Binder Residues at the Helical Face of a Peptidyl-Carrier Protein

The target is a peptidyl-carrier protein from a nonribosomal peptide synthetase (NRPS) of Actinomycetes, a small domain that carries amino acids and peptides on a flexible arm attached to a serine. The chemical problem is a mixed surface. Exposed aliphatic and aromatic side chains call for nonpolar partners, yet acidic and polar residues lie among and beside them. A binder must cover the former without leaving the latter unanswered. Both the structures and the changes in binding discussed here are computed predictions; none has been observed by experiment.

Target sequence: MTDQSRADRTTVVAVVEEIWRDVLDVPSGYEDATFIELNGQSITAVLIVNRIEEELGVVVDIGELFEDPRLDQFIEHVARLSRESLADR
Starting binder sequence: MSEEAREKLEERLESAENDPEAVVEILEEVLESLPPDSPLDRALIKNARRAVRRYAEAVESGEESEEDLERKKEFLIAFIYDLLEYAA

Structure prediction before any mutation:
């Protein structure tokens, strides 16, 4: 069964954290590092955003990653977009 | 992309400095010229096209300040240059 209807906050947190840690190869002890501190670049930004769309159905502007967020800030942004997408229905 | 083509692109964008619709047309033309040779290249081009469309929509809406539109344009151009360097 394909889950395509909605993503609550707990699901958003788990999925985005997994993608972020996987794409940026986050070292132990760097949980509070920002996108640029983790050597984020245009290619890694695209990989993150593309996987988020594939797994959550949420379209994220890559410019948000170049605002140099921490993981928690980025998760909050994605969760907000997910709520807004559901509210439009 | 050759150094000469990059310099010509810079000149075109400078000439369109105060013409956002021209900037959109120039960047869309650049993206159409890029062949997608891999799934990563396709994802890069897809997201670049989305960024161009978001800029065009912000311009058309008239709801954002001139300063915010300029910032979006500068980010977009920088991202497109990164894409061209990757594809080179």
């Amino acid at each position: 069964m394909t889950d395509q209807s909605r993503a609550d906050r707990t699901t958003v947190v788990a999925v985005v954290e997994e993608i972020w840690r996987d794409v940026l190869d986050v070292p132990s002890g760097y949980e509070d590092a920002t996108f640029i501190e983790l050597n984020g670049q245009s290619i890694t930004a695209v990989l993150i955003v593309n996987r988020i769309e594939e797994e959550l159905g949420v379209v994220v502007d890559i410019g948000e990653l170049f605002e140099d967020p921490r993981l928690d800030q980025f998760i909050e942004h994605v969760a907000r977009l997910s709520r807004e997408s559901l509210a439009d229905r | 992309m050759s150094e000469e083509a990059r310099e010509k692109l810079e000149e075109r964008l400078e000439s369109a400095e105060n013409d956002p619709e021209a900037v959109v047309e120039i960047l869309e033309e650049v993206l159409e010229s890029l062949p997608p040779d891999s799934p990563l290249d396709r994802a890069l081009i897809k997201n670049a096209r989305r960024a161009v469309r978001r800029y065009a929509e912000a311009v058309e809406s008239g709801e954002e300040s001139e300063e915010d539109l300029e910032r979006k344009k500068e980010f977009l151009i920088a991202f497109i240059y990164d894409l061209l360097e990757y594809a080179a």

The binder is an 88-residue minibinder that meets the target with its helices 3 and 4. On helix 3, Leu40, Leu44 and Asn47 lie against the target's Ile43, Val46, Leu47 and Ile62, while Lys46, Arg50 and Arg54 face its Glu53 and Asp61. On helix 4, Phe75 and Phe79 cover the target's Ile62 and Phe66, Asp82 hydrogen-bonds to its Ser42, and Tyr86 rests on its Ile43. Each variant below is compared with the running best, which at first is this starting design.

1. Swapped into the running best, the Arg54→Asn/Phe75→Val mutations impair predicted binding to the target. In the running best, Arg54 forms a salt bridge with the target's Asp61, and Phe75 covers its Ile62, Gly63 and Phe66. Neither new side chain is placed reliably by the model. Asparagine has no charge to offer Asp61 and valine no aromatic ring, which may explain the loss, though the two effects cannot be separated. The starting design is retained.

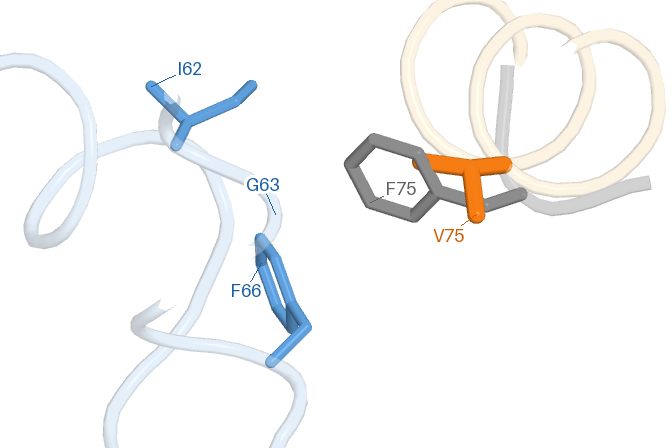
Close-up of Phe75→Val, with the old side chain in gray, the new one in orange and the target's Ile62, Gly63 and Phe66 in blue. Dashes in these pictures mark polar contacts in a single prediction; the description keeps to bonds found in a majority of the models.

2. What Lys46→Arg does to this binder is lower its predicted affinity. Lys46, on helix 3, hydrogen-bonds to the target's Asn50 and forms a salt bridge with its Glu53. Arginine keeps the positive charge, but its position in the complex is uncertain. Charge alone therefore does not account for the result, and the contacts do not show what does. Lys46 stays.

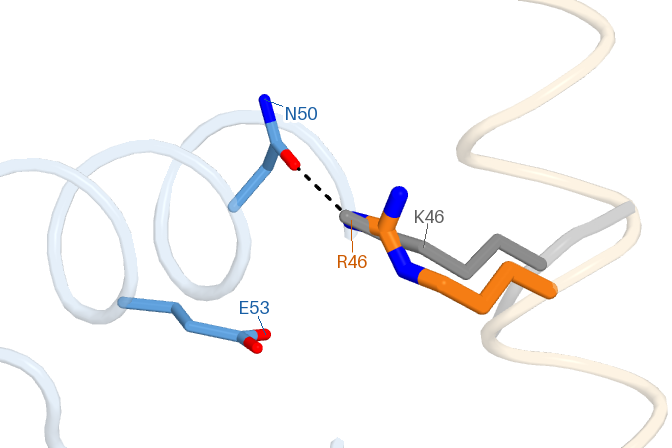
Close-up of Lys46→Arg beside the target's Asn50 and Glu53.

3. The Ala43→Ile/Phe79→His variant shows much poorer predicted binding. Ala43 makes only marginal contact with the target's Val46 and Asn50, whereas Phe79 sits on Ser42, Val46 and Ile62. The model settles on no dependable position for either replacement. Histidine is more polar than phenylalanine and probably suits this largely nonpolar patch less well, but the isoleucine may also contribute. The variant is dropped.

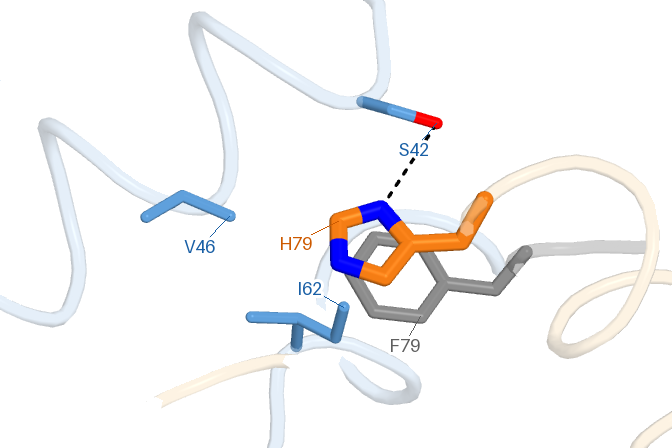
Close-up of Phe79→His near the target's Ser42, Val46 and Ile62.

4. Predicted binding to the target after Leu44→Gln/Phe79→Leu is, tentatively, greatly reduced. Leu44 covers the target's Ile43 and Val46, and Phe79 shares Val46 while reaching Ser42 and Ile62. Both new side chains lack a trustworthy placement. Glutamine brings polarity to a nonpolar contact, and leucine gives up the aromatic ring; either could be costly, and the pair does not show which matters more. The starting design carries on.

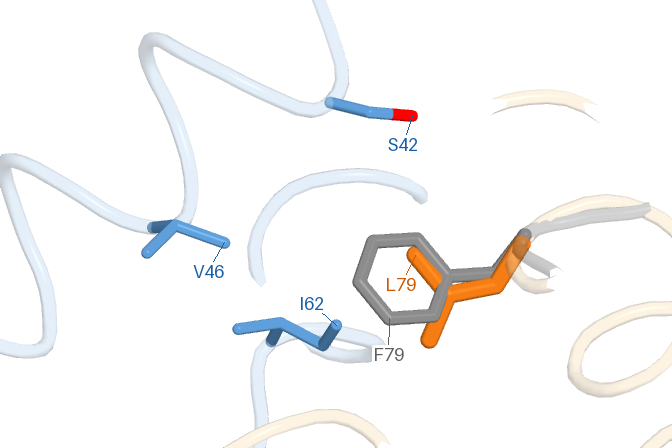
Close-up of Phe79→Leu, laid onto the earlier design's pose, with the target's Ser42, Val46 and Ile62.

5. The Arg50→Thr variant, modelled in complex with the target, is seemingly a far weaker binder. Arg50 does two jobs from helix 3: it pairs with the target's Glu53 and lies against its Val59. Threonine is short and uncharged, so it cannot replace the salt bridge, a likely reason for the large predicted loss. Its own contacts remain unresolved. Arg50 is kept.

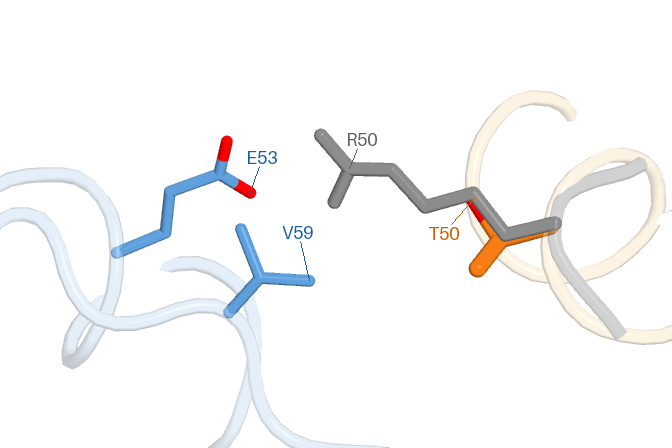
Close-up of Arg50→Thr, laid onto the earlier design's pose, with the target's Glu53 and Val59.

6. Swapped into the running best, the Leu44→Val/Arg50→Gln mutations impair predicted binding to the target. Leu44 covers the target's Ile43 and Val46; Arg50 pairs with its Glu53 and touches its Val59. The model is unsure where both substitutes lie. Valine is still nonpolar but smaller, and glutamine is polar but uncharged, so the lost charge opposite Glu53 is a plausible contributor. The separate shares stay unknown, and neither mutation is carried forward.

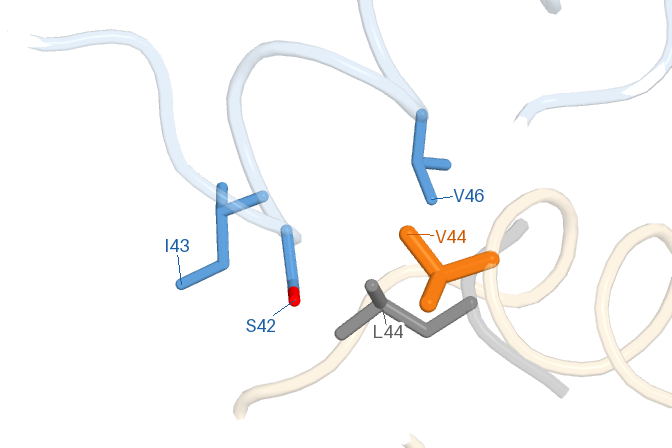
Close-up of Leu44→Val, laid onto the earlier design's pose, with the target's Ser42, Ile43 and Val46.

7. What Tyr86→Leu does to this binder is lower its predicted affinity by a wide margin. Tyr86, near the end of helix 4, rests on the target's Ile43. Leucine is also nonpolar, but it lacks the aromatic ring and the hydroxyl group, and the model cannot fix its position. Losing the broad ring over Ile43 may be part of the cost. Tyr86 remains.

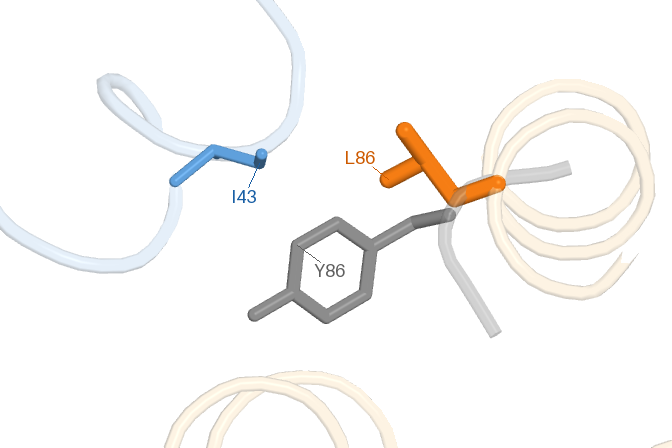
Close-up of Tyr86→Leu beside the target's Ile43.

8. The Glu67→Ala/Phe75→His variant shows better predicted binding and becomes the running best. The binder's Glu67 has no steady target contact before the change, and neither does Ala67 after it. His75 keeps contact with the target's Phe66 but gives up Ile62 and Gly63, while Phe79 now reaches Phe66 as well. Arg54 loses its salt bridge with Asp61. Removing a negative charge from the binder may help near this acidic target, but the two mutations are not tested apart.

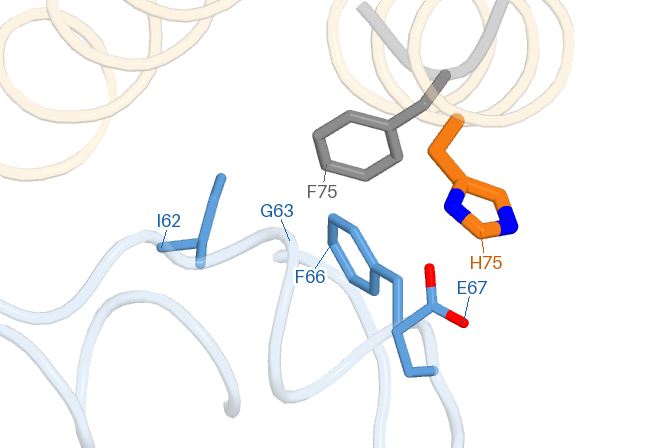
Close-up of Phe75→His with the target's Ile62, Gly63, Phe66 and Glu67.

9. Predicted binding to the target after Phe79→Leu/Asp82→Gln is, tentatively, greatly reduced. Phe79 now spans the target's Ser42, Val46, Ile62 and Phe66, and Asp82 hydrogen-bonds to Ser42. The replacements have no well-defined contacts in the model. The lost aromatic ring and the lost carboxylate are both possible causes, and the result cannot be assigned to one of them. The running best is unchanged.

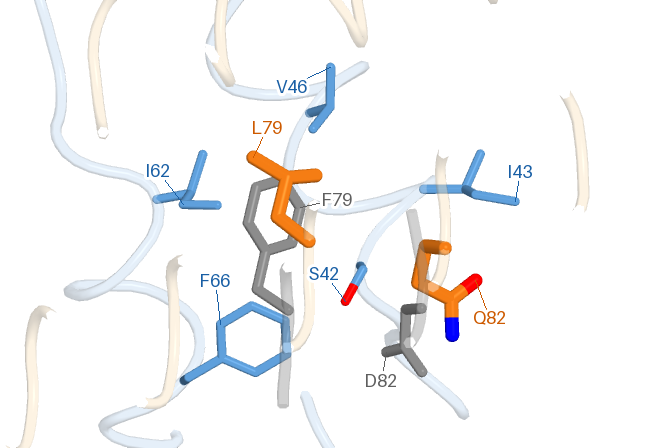
Close-up of Phe79→Leu/Asp82→Gln with the target's Ser42, Ile43, Val46, Ile62 and Phe66.

10. The Arg50→Tyr variant, modelled in complex with the target, is seemingly a weaker binder. Here the new contacts are resolved: Tyr50 still lies against the target's Val59 and also touches Asp61, but the salt bridge with Glu53 is gone. Tyrosine supplies bulk without positive charge, so the extra contact apparently does not repay the lost ion pair. Arg50 is restored.

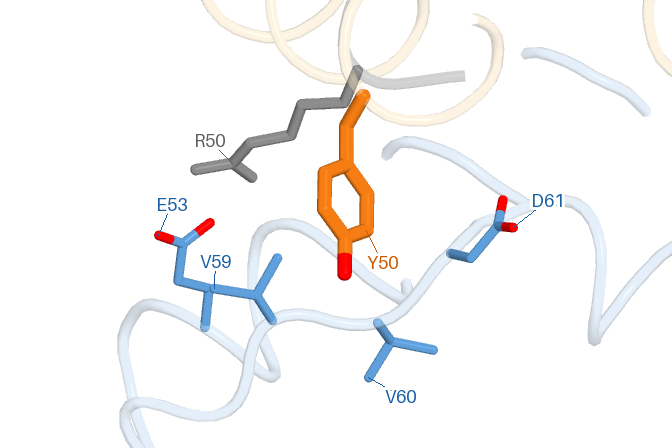
Close-up of Arg50→Tyr with the target's Glu53, Val59, Val60 and Asp61.

11. Swapped into the running best, the Asn47→Ile mutation boosts predicted binding to the target. Asn47, in the middle of the helix 3 contact, touches the target's Val46 and Ile62. Ile47 holds both and adds Val49 and Asn50. A nonpolar side chain probably suits this mostly aliphatic surroundings better than a polar amide does. As the only mutation in the variant, it can be credited with the predicted gain, and it enters the running best.

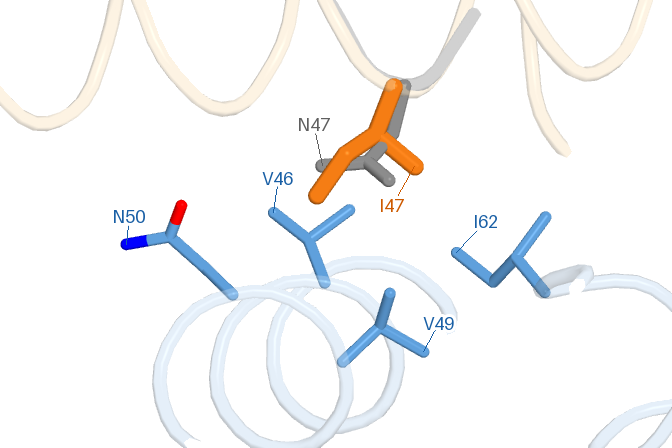
Close-up of Asn47→Ile with the target's Val46, Val49, Asn50 and Ile62.

12. What Leu44→Ile does to this binder is lower its predicted affinity. Leu44 lies firmly against the target's Ile43 and Val46; Ile44 reaches the same two residues only weakly. The side chains are equal in size and similarly nonpolar, so the difference probably lies in shape, with the branched isoleucine fitting less closely in this context. Leu44 is retained.

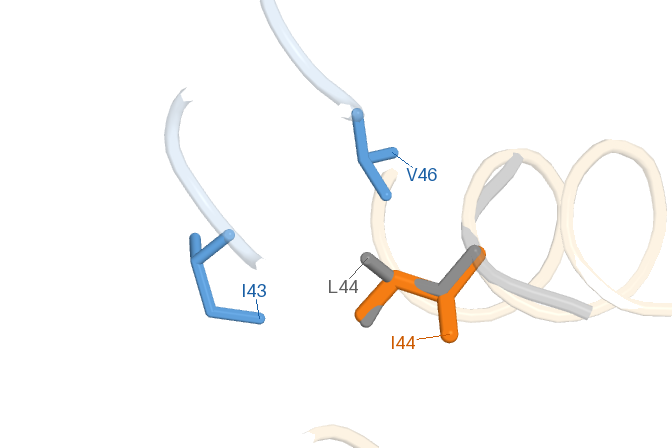
Close-up of Leu44→Ile with the target's Ile43 and Val46.

13. The Leu27→Phe variant shows poorer predicted binding. Residue 27 is on helix 2 and has no steady target contact before or after the change. Elsewhere the model even gains contacts: Leu40 meets the target's Ile43 and Leu47, and the Asp82 side chain hydrogen-bonds to the backbone of Ser42. The contacts thus do not explain the decline. Leu27 stays.

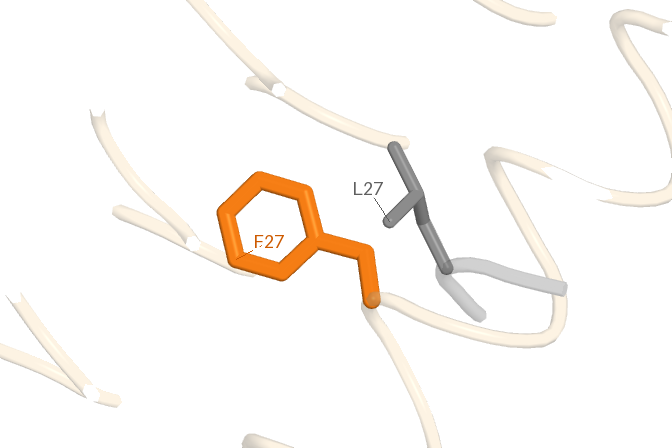
Close-up of Leu27→Phe, with no target residue near enough to be drawn.

14. Predicted binding to the target after Ile47→Arg is, tentatively, greatly reduced. Ile47 touches the target's Val46, Val49, Asn50 and Ile62. Arginine is long and charged, and the model finds no settled place for it. Putting a charge into a largely nonpolar contact is a likely cause, consistent with the gain when isoleucine replaces asparagine here. Ile47 is kept.

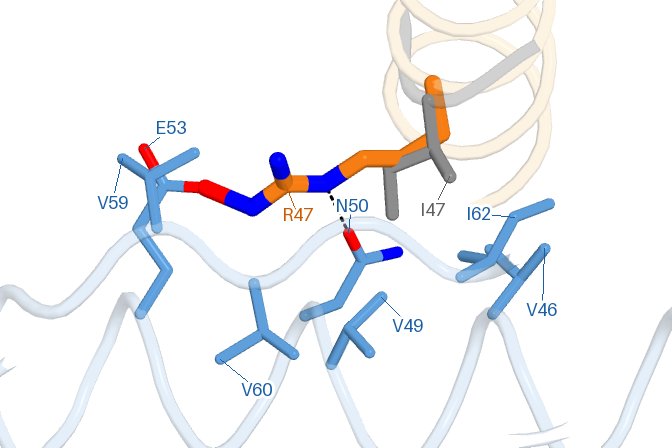
Close-up of Ile47→Arg with the target's Val46, Val49, Asn50, Glu53, Val59, Val60 and Ile62.

15. The Leu44→Glu/Arg54→Tyr variant, modelled in complex with the target, is seemingly a far weaker binder. Glu44 keeps contact with the target's Val46 but loses Ile43, and Tyr54 still touches Asp61, as Arg54 does. A charged side chain at the aliphatic contact and the loss of positive charge beside Asp61 are both plausible causes, not separable here. Both mutations are set aside.

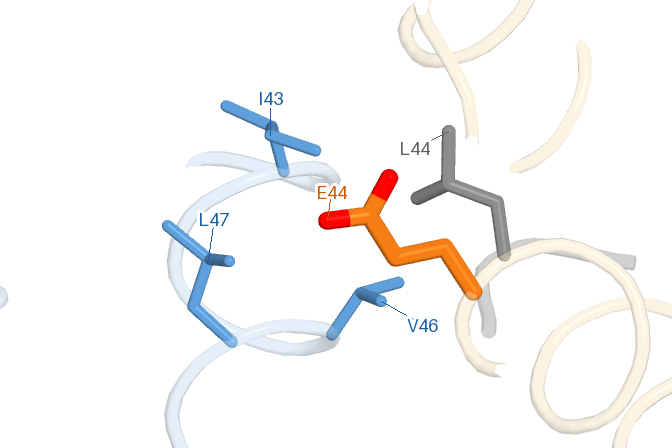
Close-up of Leu44→Glu with the target's Ile43, Val46 and Leu47.

16. Swapped into the running best, the Leu44→Ile/Arg54→Lys mutations boost predicted binding to the target. Ile44 touches Ile43 but no longer Val46, while Lys54 contacts Asp61 and forms a salt bridge with it. Leu83 newly covers Ser42, Ile43 and Val46; the binder's Arg71 loses its salt bridge with the target's Glu67, and His75 its contact with Phe66. The restored ion pair at Asp61 may help, but Arg54→Lys is not tested alone. The pair is carried forward.

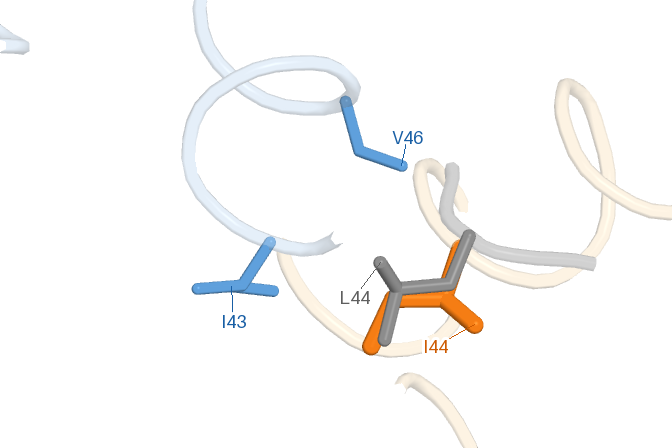
Close-up of Leu44→Ile with the target's Ile43 and Val46.

This last variant is the overall best, with predicted binding far better than that of the starting design. It differs from the start by Leu44→Ile, Asn47→Ile, Arg54→Lys, Glu67→Ala and Phe75→His.

Final binder sequence: MSEEAREKLEERLESAENDPEAVVEILEEVLESLPPDSPLDRAIIKIARRAVRKYAEAVESGEESEADLERKKEHLIAFIYDLLEYAA

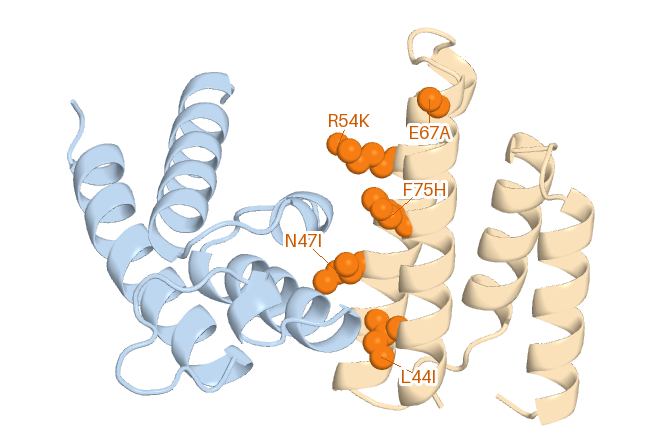
The whole final complex, with the target in pale blue, the binder in pale orange and the side chains that differ from the start as orange spheres.

The predictions favor a binder whose helix 3 combines a nonpolar center with positive charges. Position 47 gives the clearest lesson: isoleucine, against the target's Val46, Val49, Asn50 and Ile62, is preferred to asparagine and strongly preferred to arginine. Position 50 favors arginine, which answers Glu53 and lies on Val59; threonine and tyrosine each lose by themselves, and glutamine loses alongside another mutation. Lysine is favored over arginine at position 46, for reasons the contacts leave open.

Position 44 should stay nonpolar, but its best residue depends on context: isoleucine is unfavorable alone and acceptable beside Lys54. A positive charge at position 54 suits Asp61, though every test there is part of a pair.

On helix 4, the predictions favor Phe79 over Ser42, Val46, Ile62 and Phe66, and Tyr86 over Ile43. The evidence for Phe79 comes only from paired mutations, as does that for keeping Asp82 at Ser42. Position 75 tolerates histidine in a favorable pair, but His75 has no steady contact in the final model, so it is not a proven anchor. What to avoid is a polar or charged side chain over the aliphatic patch, and an uncharged one opposite Glu53. Added contacts alone are no guarantee, as Leu27→Phe shows.